The target is a DUF7768 domain-containing protein from Helicobacter.

Target sequence: MEEPKLICYVASPVKNILELENYTPKAWQRVMDMAESGCREVKERGYIPLSPVLLFAKVYCEEKQREEALKDGLALLAKCHCFYEVKSAYKSEGVAKEREVAIDLGLALLN

Starting nanobody, numbered sequentially along the chain: QVQLQESGGGLVQAGGSLRLSCAASGNSSALIIVGWYRQAPGKEREFVAAILGWLGTKYADSVKGRFTISRDNAKNTVYLQMNSLKPEDTAVYYCASMPVPYWGQGTQVTVSS

Folding the sequences together gives this model.
């Protein structure tokens, strides 16, 4: 008998990296690498990682879907048990907003 | 495996127009996040335009208002419509899919004065 693992929302920067790195493929690779690294860290701690970056990148394909993506991301955050913020030198208003919502929802902050 | 094929380059006079195409094979989702880049002789490869999924489209300042990026999902093809071309637009143009970069071979655009 095994208890289900808790789900941890992994927040990581996207737009700030892309803007600073002039939208190069290397900038995109860095975005994905950070999300993947955060997910690996959370998995190593015994949680089920959920990254909106990895999940949404090729599913919400159009600018007109931006509001839908933001709304669905918050709905996913509300279904998680924990919140993990990938540490970086990049300031991210998106990650800061996600953290505020996680606190308001009472999620356990892993960092 | 994803393969990207650019086409539509050529020689055109200043003020003219060209439409570049980037067609993907092997994966229908390859062009959801896609960019155009260019490299002029003796210069670094530079960003031109991108479709960034729900983040929308972005253009380099030097092409804004003159170039338009678009996607035709039915044809699995991305276009770069280039209007009001200038000699300084002369370069090899590349498309790249992202986030895992697959690059095309490039297509030459030459704008004569």
């Amino acid at each position: 008998m095994e208890e289900p693992k808790l789900i941890c929302y992994v927040a990581s920067p996207v737009k700030n990296i892309l803007e600073l790195e002039n939208y190069t493929p290397k900038a995109w690779q860095r975005v994905m690498d950070m999300a993947e690294s955060g997910c690996r860290e959370v998995k190593e701690r015994g949680y089920i990682p959920l990254s909106p970056v990895l999940l949404f990148a090729k599913v919400y394909c159009e600018e007109k879907q931006r509001e839908e993506a933001l709304k669905d991301g918050l709905a996913l955050l509300a279904k998680c048990h924990c919140f993990y913020e990938v540490k970086s030198a990049y300031k991210s208003e998106g990650v800061a907003k996600e953290r505020e919502v996680a606190i308001d929802l009472g999620l356990a902050l892993l960092n | 495996q994803v393969q990207l094929q650019e086409s539509g380059g050529g020689l055109v006079q200043a003020g003219g127009s060209l439409r570049l195409s980037c067609a993907a094979s092997g994966n229908s989702s390859a062009l959801i996040i896609v960019g155009w880049y260019r490299q002029a002789p003796g210069k670094e490869r530079e960003f031109v335009a991108a479709i960034l999924g729900w983040l929308g489209t972005k253009y380099a300042d030097s092409v804004k208002g003159r170039f338009t990026i678009s996607r035709d999902n039915a044809k699995n093809t991305v276009y770069l419509q280039m209007n009001s071309l200038k000699p300084e637009d002369t370069a090899v143009y590349y498309c790249a899919s992202m986030p895992v970069p697959y690059w095309g071979q490039g297509t030459q655009v030459t704008v004569s004065s």

Nothing here is measured: every structure and every effect on binding is a computed prediction.

Is the G53K+W54Y mutant worth synthesizing for tighter binding? No, it is predicted to bind far worse. In the starting binder's CDR2, G53 grazes the target's Y60–E63 loop, while W54 makes a backbone-to-backbone hydrogen bond with target Y60 and rests against Y60, R66, A69 and L70. The mutant has no reliable bound structure. Lysine may crowd the loop, but this pair cannot separate the two changes.

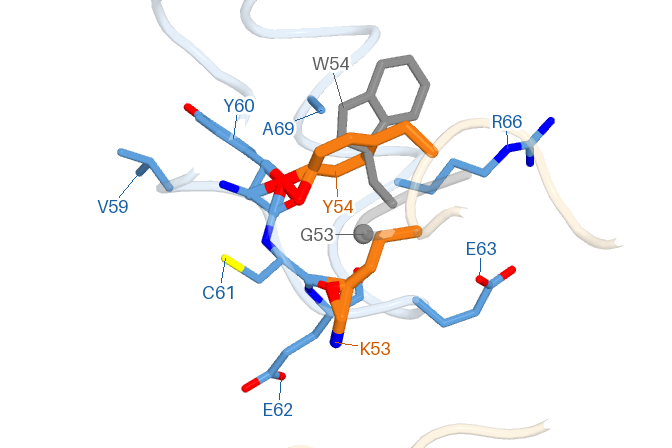
G53K+W54Y beside target Y60, C61, E62 and R66, with old side chains in gray, new ones in orange and target residues in blue. Here and below, any dashes link polar atoms that lie close in one sampled model; some don't hold up in repeat predictions, and the text doesn't count them.

After W54K+K58W, does the binder hold the target more or less avidly? Far less avidly, the prediction suggests, and no clear binding mode emerges. The change at 54 replaces a well-packed aromatic ring with a flexible cation near target R66. The other puts a bulky ring where the binder's K58 leans on target Y23. Either could be disruptive.

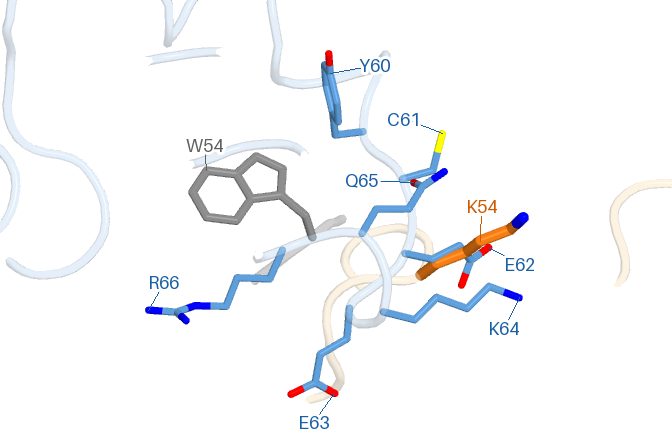
W54K overlaid on the earlier design's pose, alongside target residues Y60 through R66.

Would swapping the running best for M98I improve our hit? No, it is a predicted setback. The binder's M98, in CDR3, lies against target P25 and W28, and the mutant cannot be placed with confidence. Isoleucine is also hydrophobic, so shape may be the issue: it branches near the backbone, whereas slender methionine can bend around rings.

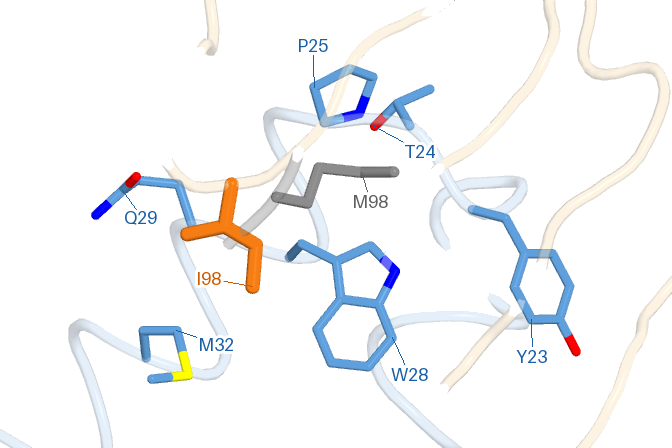
M98I near target Y23, P25 and W28.

Is the I33H mutant a stronger binder? No, it is modelled as a weaker one. I33 in the binder's CDR1 meets target W28 and A57, a nonpolar patch well suited to a hydrocarbon side chain. Burying a more polar histidine there may be costly, though the mutant's position is too uncertain to tell.

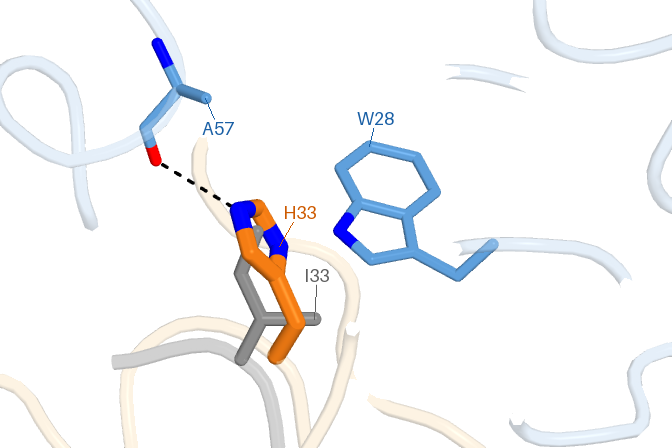
I33H with target W28 and A57.

Can K58L be regarded as beneficial for engaging the target? No, it is predicted to be highly detrimental. The binder's K58 sits against target Y23, and leucine might seem a fair substitute for its hydrocarbon stem. Yet no dependable complex results, which suggests that lysine's reach, flexibility or charge matters at this CDR2 position.

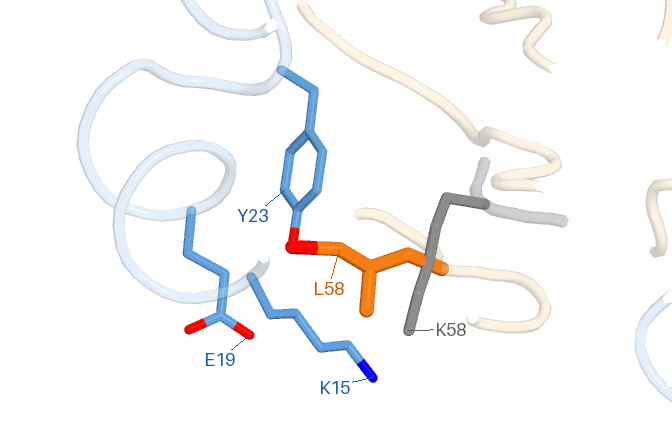
The binder's K58L change near target K15, E19 and Y23.

Could I33L+G56Y cost the binder some of its grip? Yes, the predicted grip loosens sharply. Leucine reshapes the side chain that meets target W28 and A57, while tyrosine adds a large ring where CDR2's G56 only brushes target E63. Without a trustworthy bound structure, neither change can be singled out.

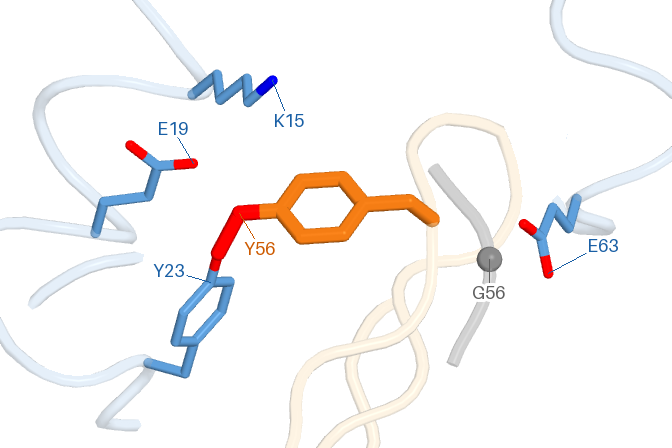
G56Y among target K15, E19, Y23 and E63.

Is L52K worth making if the goal is tighter binding? No, it is expected to bind much worse. L52 in the binder's CDR2 nestles against the aromatic rings of target Y23 and W28. Where the lysine would go is unresolved, but a charge in that setting would probably give up water without finding a good partner.

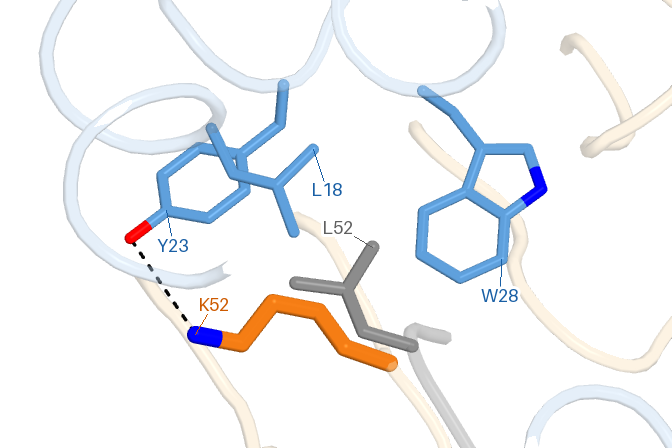
L52K facing target L18, Y23 and W28.

After T57R, does the nanobody bind more or less avidly? Apparently neither; computed binding is about the same. Both threonine and arginine at this CDR2 position only skim target E63. An opposite charge nearby does not guarantee a salt bridge, and none appears. The change is not kept.

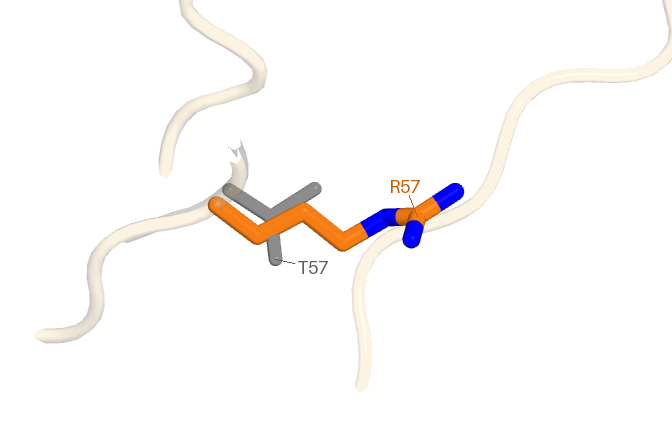
T57R on the binder, with no target residue close enough to be drawn.

Would replacing the running best with S29D+L52I give us a better hit? No, the prediction is a setback, with no firm placement on the target. S29 in CDR1 makes only glancing contact with the target's K58, so aspartate has no assured partner. Isoleucine at 52 stays hydrophobic but moves the branch point, which might spoil the fit against target Y23 and W28. Either change could be responsible.

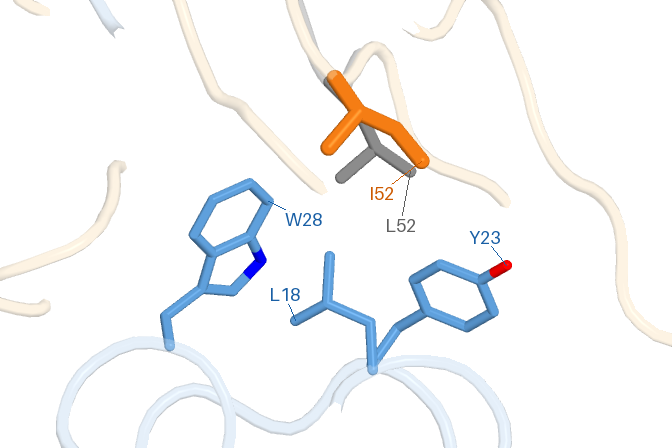
L52I beside target L18, Y23 and W28.

Is G53K on its own a stronger binder? No, it is predicted to be far weaker, again without a convincing complex. This change is therefore enough to account for the first mutant's result, leaving the merit of W54Y open. Glycine has no side chain and allows unusual backbone angles, and either property may be needed so close to the target's Y60–E63 loop.

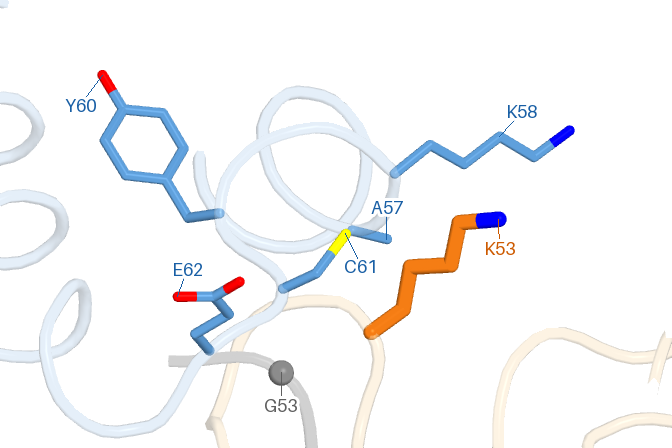
G53K next to target A57, K58, Y60, C61 and E62.

Can W54E+G56I be counted as helpful for engaging the target? No, it is computed to be very harmful. Glutamate could in principle pair with target R66, but it lacks the broad surface that the binder's W54 lays against Y60, A69 and L70. Isoleucine also replaces a flexible glycine near target E63. The new contacts are too uncertain to divide the blame.

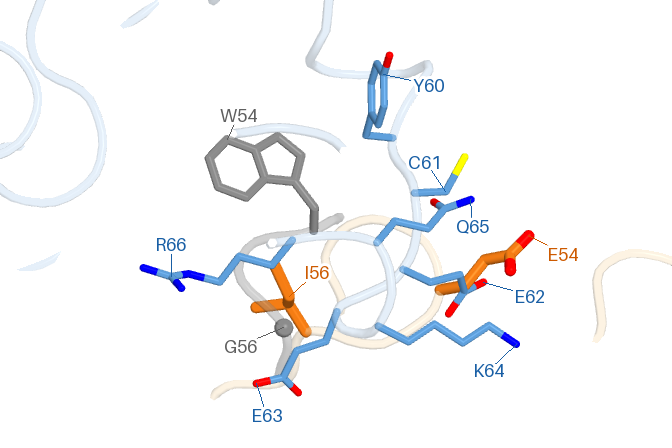
W54E+G56I superimposed on the earlier design's pose, beside target residues Y60 through R66.

Could S29T loosen the binder's hold on the target? No, the modelled hold stays much as before. Threonine keeps serine's hydroxyl and adds a methyl group, and both residues merely graze the target's K58. This edge of CDR1 seems to tolerate a modest change, and the starting design remains the running best.

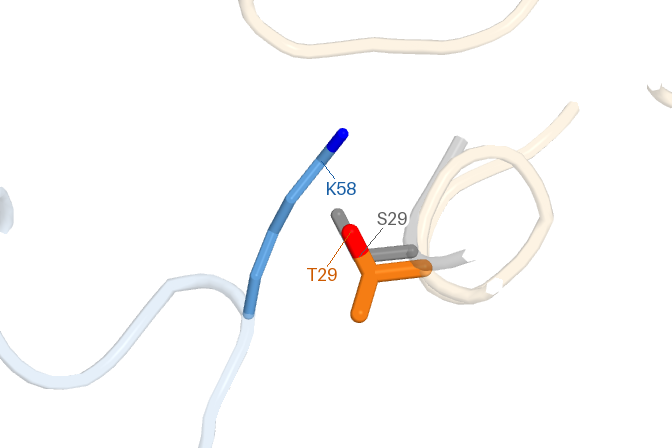
S29T near the target's K58.

Is W54Y+V100T worth synthesizing for tighter binding? Yes, likely so: it is predicted to bind better and becomes the running best. The binder's Y54 keeps the backbone hydrogen bond to target Y60 and the packing against Y60, R66 and A69, while exchanging L70 for F56. Framework residue N73 also gains a hydrogen bond to target E62. The smaller aromatic ring may sit more comfortably here. CDR3 position 100 has no lasting target contact as either valine or threonine, but an indirect contribution cannot be excluded.

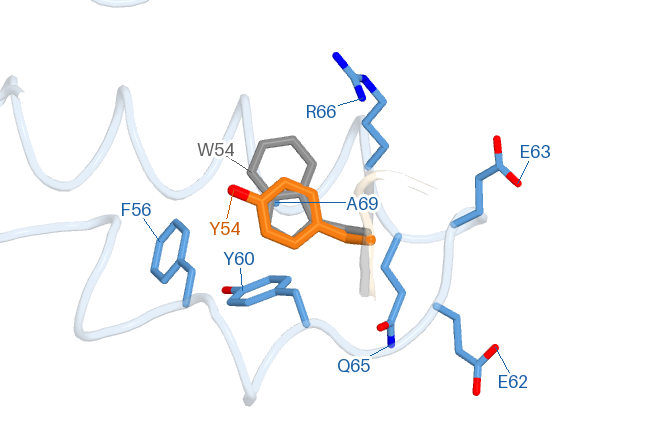
W54Y among target F56, Y60, R66 and A69.

With I33H+M98L added, is binding more or less avid? Less avid, according to the prediction. The binder's H33 still meets target W28 and trades packing against A57 for a hydrogen bond to its backbone. L98 touches target P25 and W28 as methionine does, but neighboring P99 loses contact with the target's K58. Together with the earlier single changes, this suggests that isoleucine and methionine fit this patch better, even when an alternative offers a hydrogen bond.

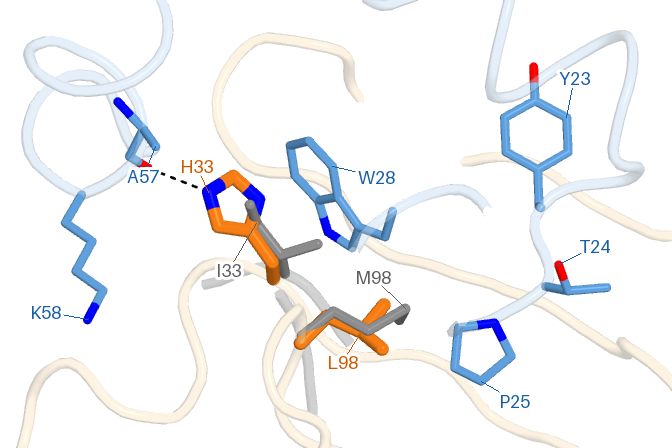
I33H+M98L with target P25, W28, A57 and K58.

Would trading the running best for G53I+Y54H improve our hit? No, it is a large predicted setback, and the bound arrangement becomes uncertain. Isoleucine adds bulk beside the target's Y60–E63 loop, plausibly causing the same trouble as lysine. Histidine also offers a smaller, more polar ring to target F56, Y60, R66 and A69, so both changes may contribute.

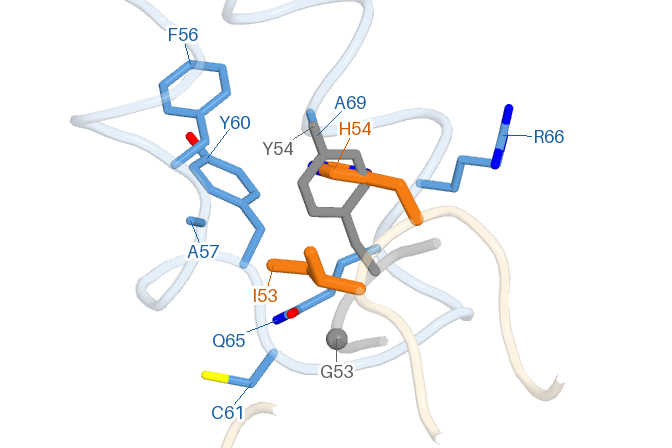
G53I+Y54H laid over the earlier design's pose, with target F56, Y60, C61 and R66.

Is the S29A+L55R mutant a stronger binder? No, it is computed to be weaker. Alanine at 29 brushes the target's K58 just as serine does. In CDR2, L55 lightly touches target V14 and R66, whereas R55 settles against V14. That closer contact does not explain the loss, although bringing a positive charge near target R66 might.

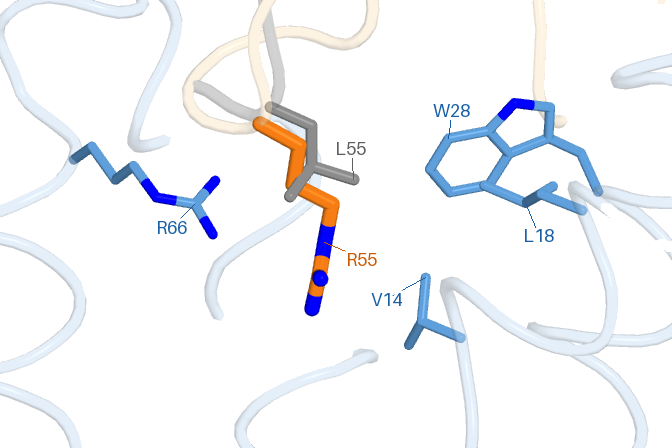
L55R near target V14, L18, W28 and R66.

Can P99I be regarded as beneficial for engaging the target? Yes, it is predicted to be strongly beneficial, and it joins the running best. Proline at this CDR3 position contacts target W28, M32 and K58, while isoleucine retains only K58. The binder's I33 also loses target A57, and its L52 loses target W28, so the contacts do not account for the gain. Perhaps releasing proline's backbone constraint lets CDR3 adopt a more favorable shape.

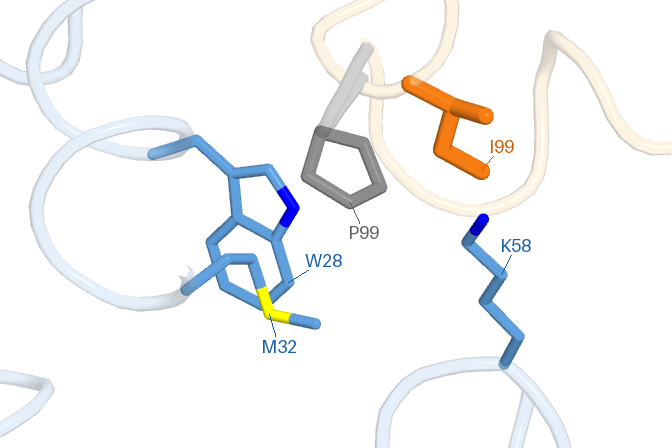
P99I with target W28, M32 and K58.

Could Y54N+S97G cost the binder some grip? Yes, the modelled grip loosens. The binder's N54 hydrogen bonds to the backbone of target Y60 and still touches Y60 and R66, but no longer packs against F56 or A69. CDR3 position 97 only skims target P25 before and after. Binder residues L52, L55 and P101 gain contacts with target L18, K15 and Q29, respectively, without rescuing the mutant. The missing aromatic ring is a plausible cause, though glycine may also unsettle the base of CDR3.

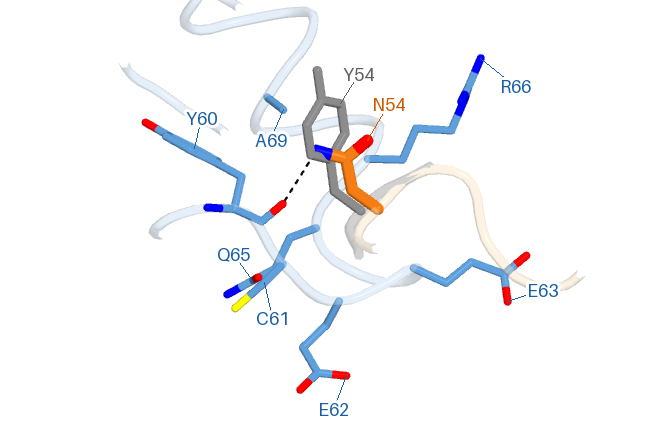
Y54N beside target Y60, R66 and A69.

Is T57N+P101G worth making for tighter binding? Yes, probably: predicted binding improves, and both changes are kept. Before and after, binder position 57 just grazes target E63 and position 101 just grazes target P25. The differences lie elsewhere. The binder's G53 gains a backbone-to-backbone hydrogen bond with target E63, while its K58 comes close to target K15, a potentially repulsive pairing. A small resettling of the loops may explain the net gain, but neither change can claim it alone.

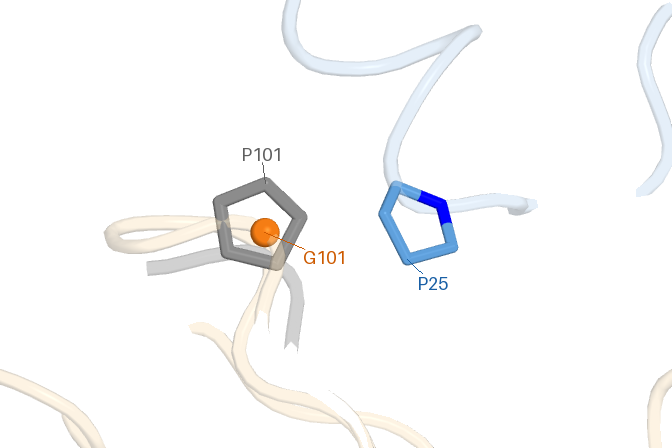
P101G next to target P25.

The best design overall carries W54Y+T57N+P99I+V100T+P101G. It is predicted to bind far better than the starting nanobody, and its interface is modelled with confidence.

Final sequence: QVQLQESGGGLVQAGGSLRLSCAASGNSSALIIVGWYRQAPGKEREFVAAILGYLGNKYADSVKGRFTISRDNAKNTVYLQMNSLKPEDTAVYYCASMITGYWGQGTQVTVSS

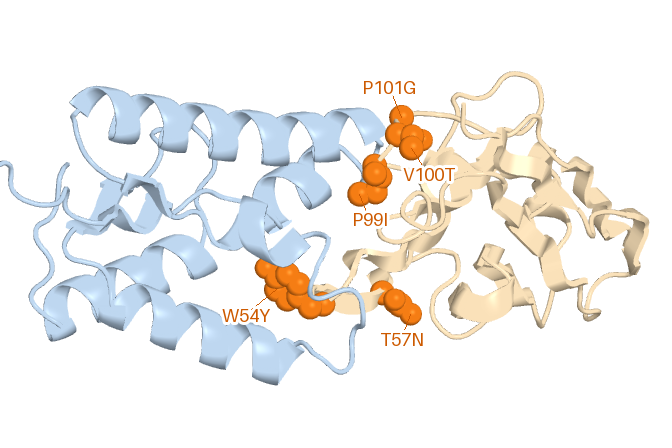
The whole final complex, with the target in pale blue, the binder in pale orange and side chains that differ from the start as orange spheres.

So what does this target want from a binder? The predictions favor a CDR2 that lies close along the target's Y60–E63 loop, with backbone hydrogen bonds from binder positions 53 and 54. That means glycine at 53 and a large aromatic at 54, where the best design's tyrosine meets target F56, Y60, R66 and A69. The binder's I32, R71 and N73 support this region through packing against target C61, a salt bridge to E62 and a hydrogen bond to E62, respectively, although no mutant tests them.

Around target Y23, P25 and W28, the predictions favor nonpolar side chains of particular shapes: isoleucine at binder position 33, leucine at 52 and methionine at 98, together with lysine at 58 lying against Y23. The framework aromatics Y37, F47 and W103, also untested, complete that surface. In CDR3, isoleucine is strongly preferred to proline at 99, while the peripheral binder positions 29, 57, 100 and 101 accept at least some variation.

The predictions argue against bulk at binder position 53, charge at 52, histidine at 33, and replacing the binder's K58 or M98 with merely similar side chains. Mutants that lose the aromatic ring at 54, enlarge G56 or put arginine at 55 also fare worse, though each carries a second change. Extra contacts alone are a poor guide here, since side-chain fit and backbone freedom appear to matter more.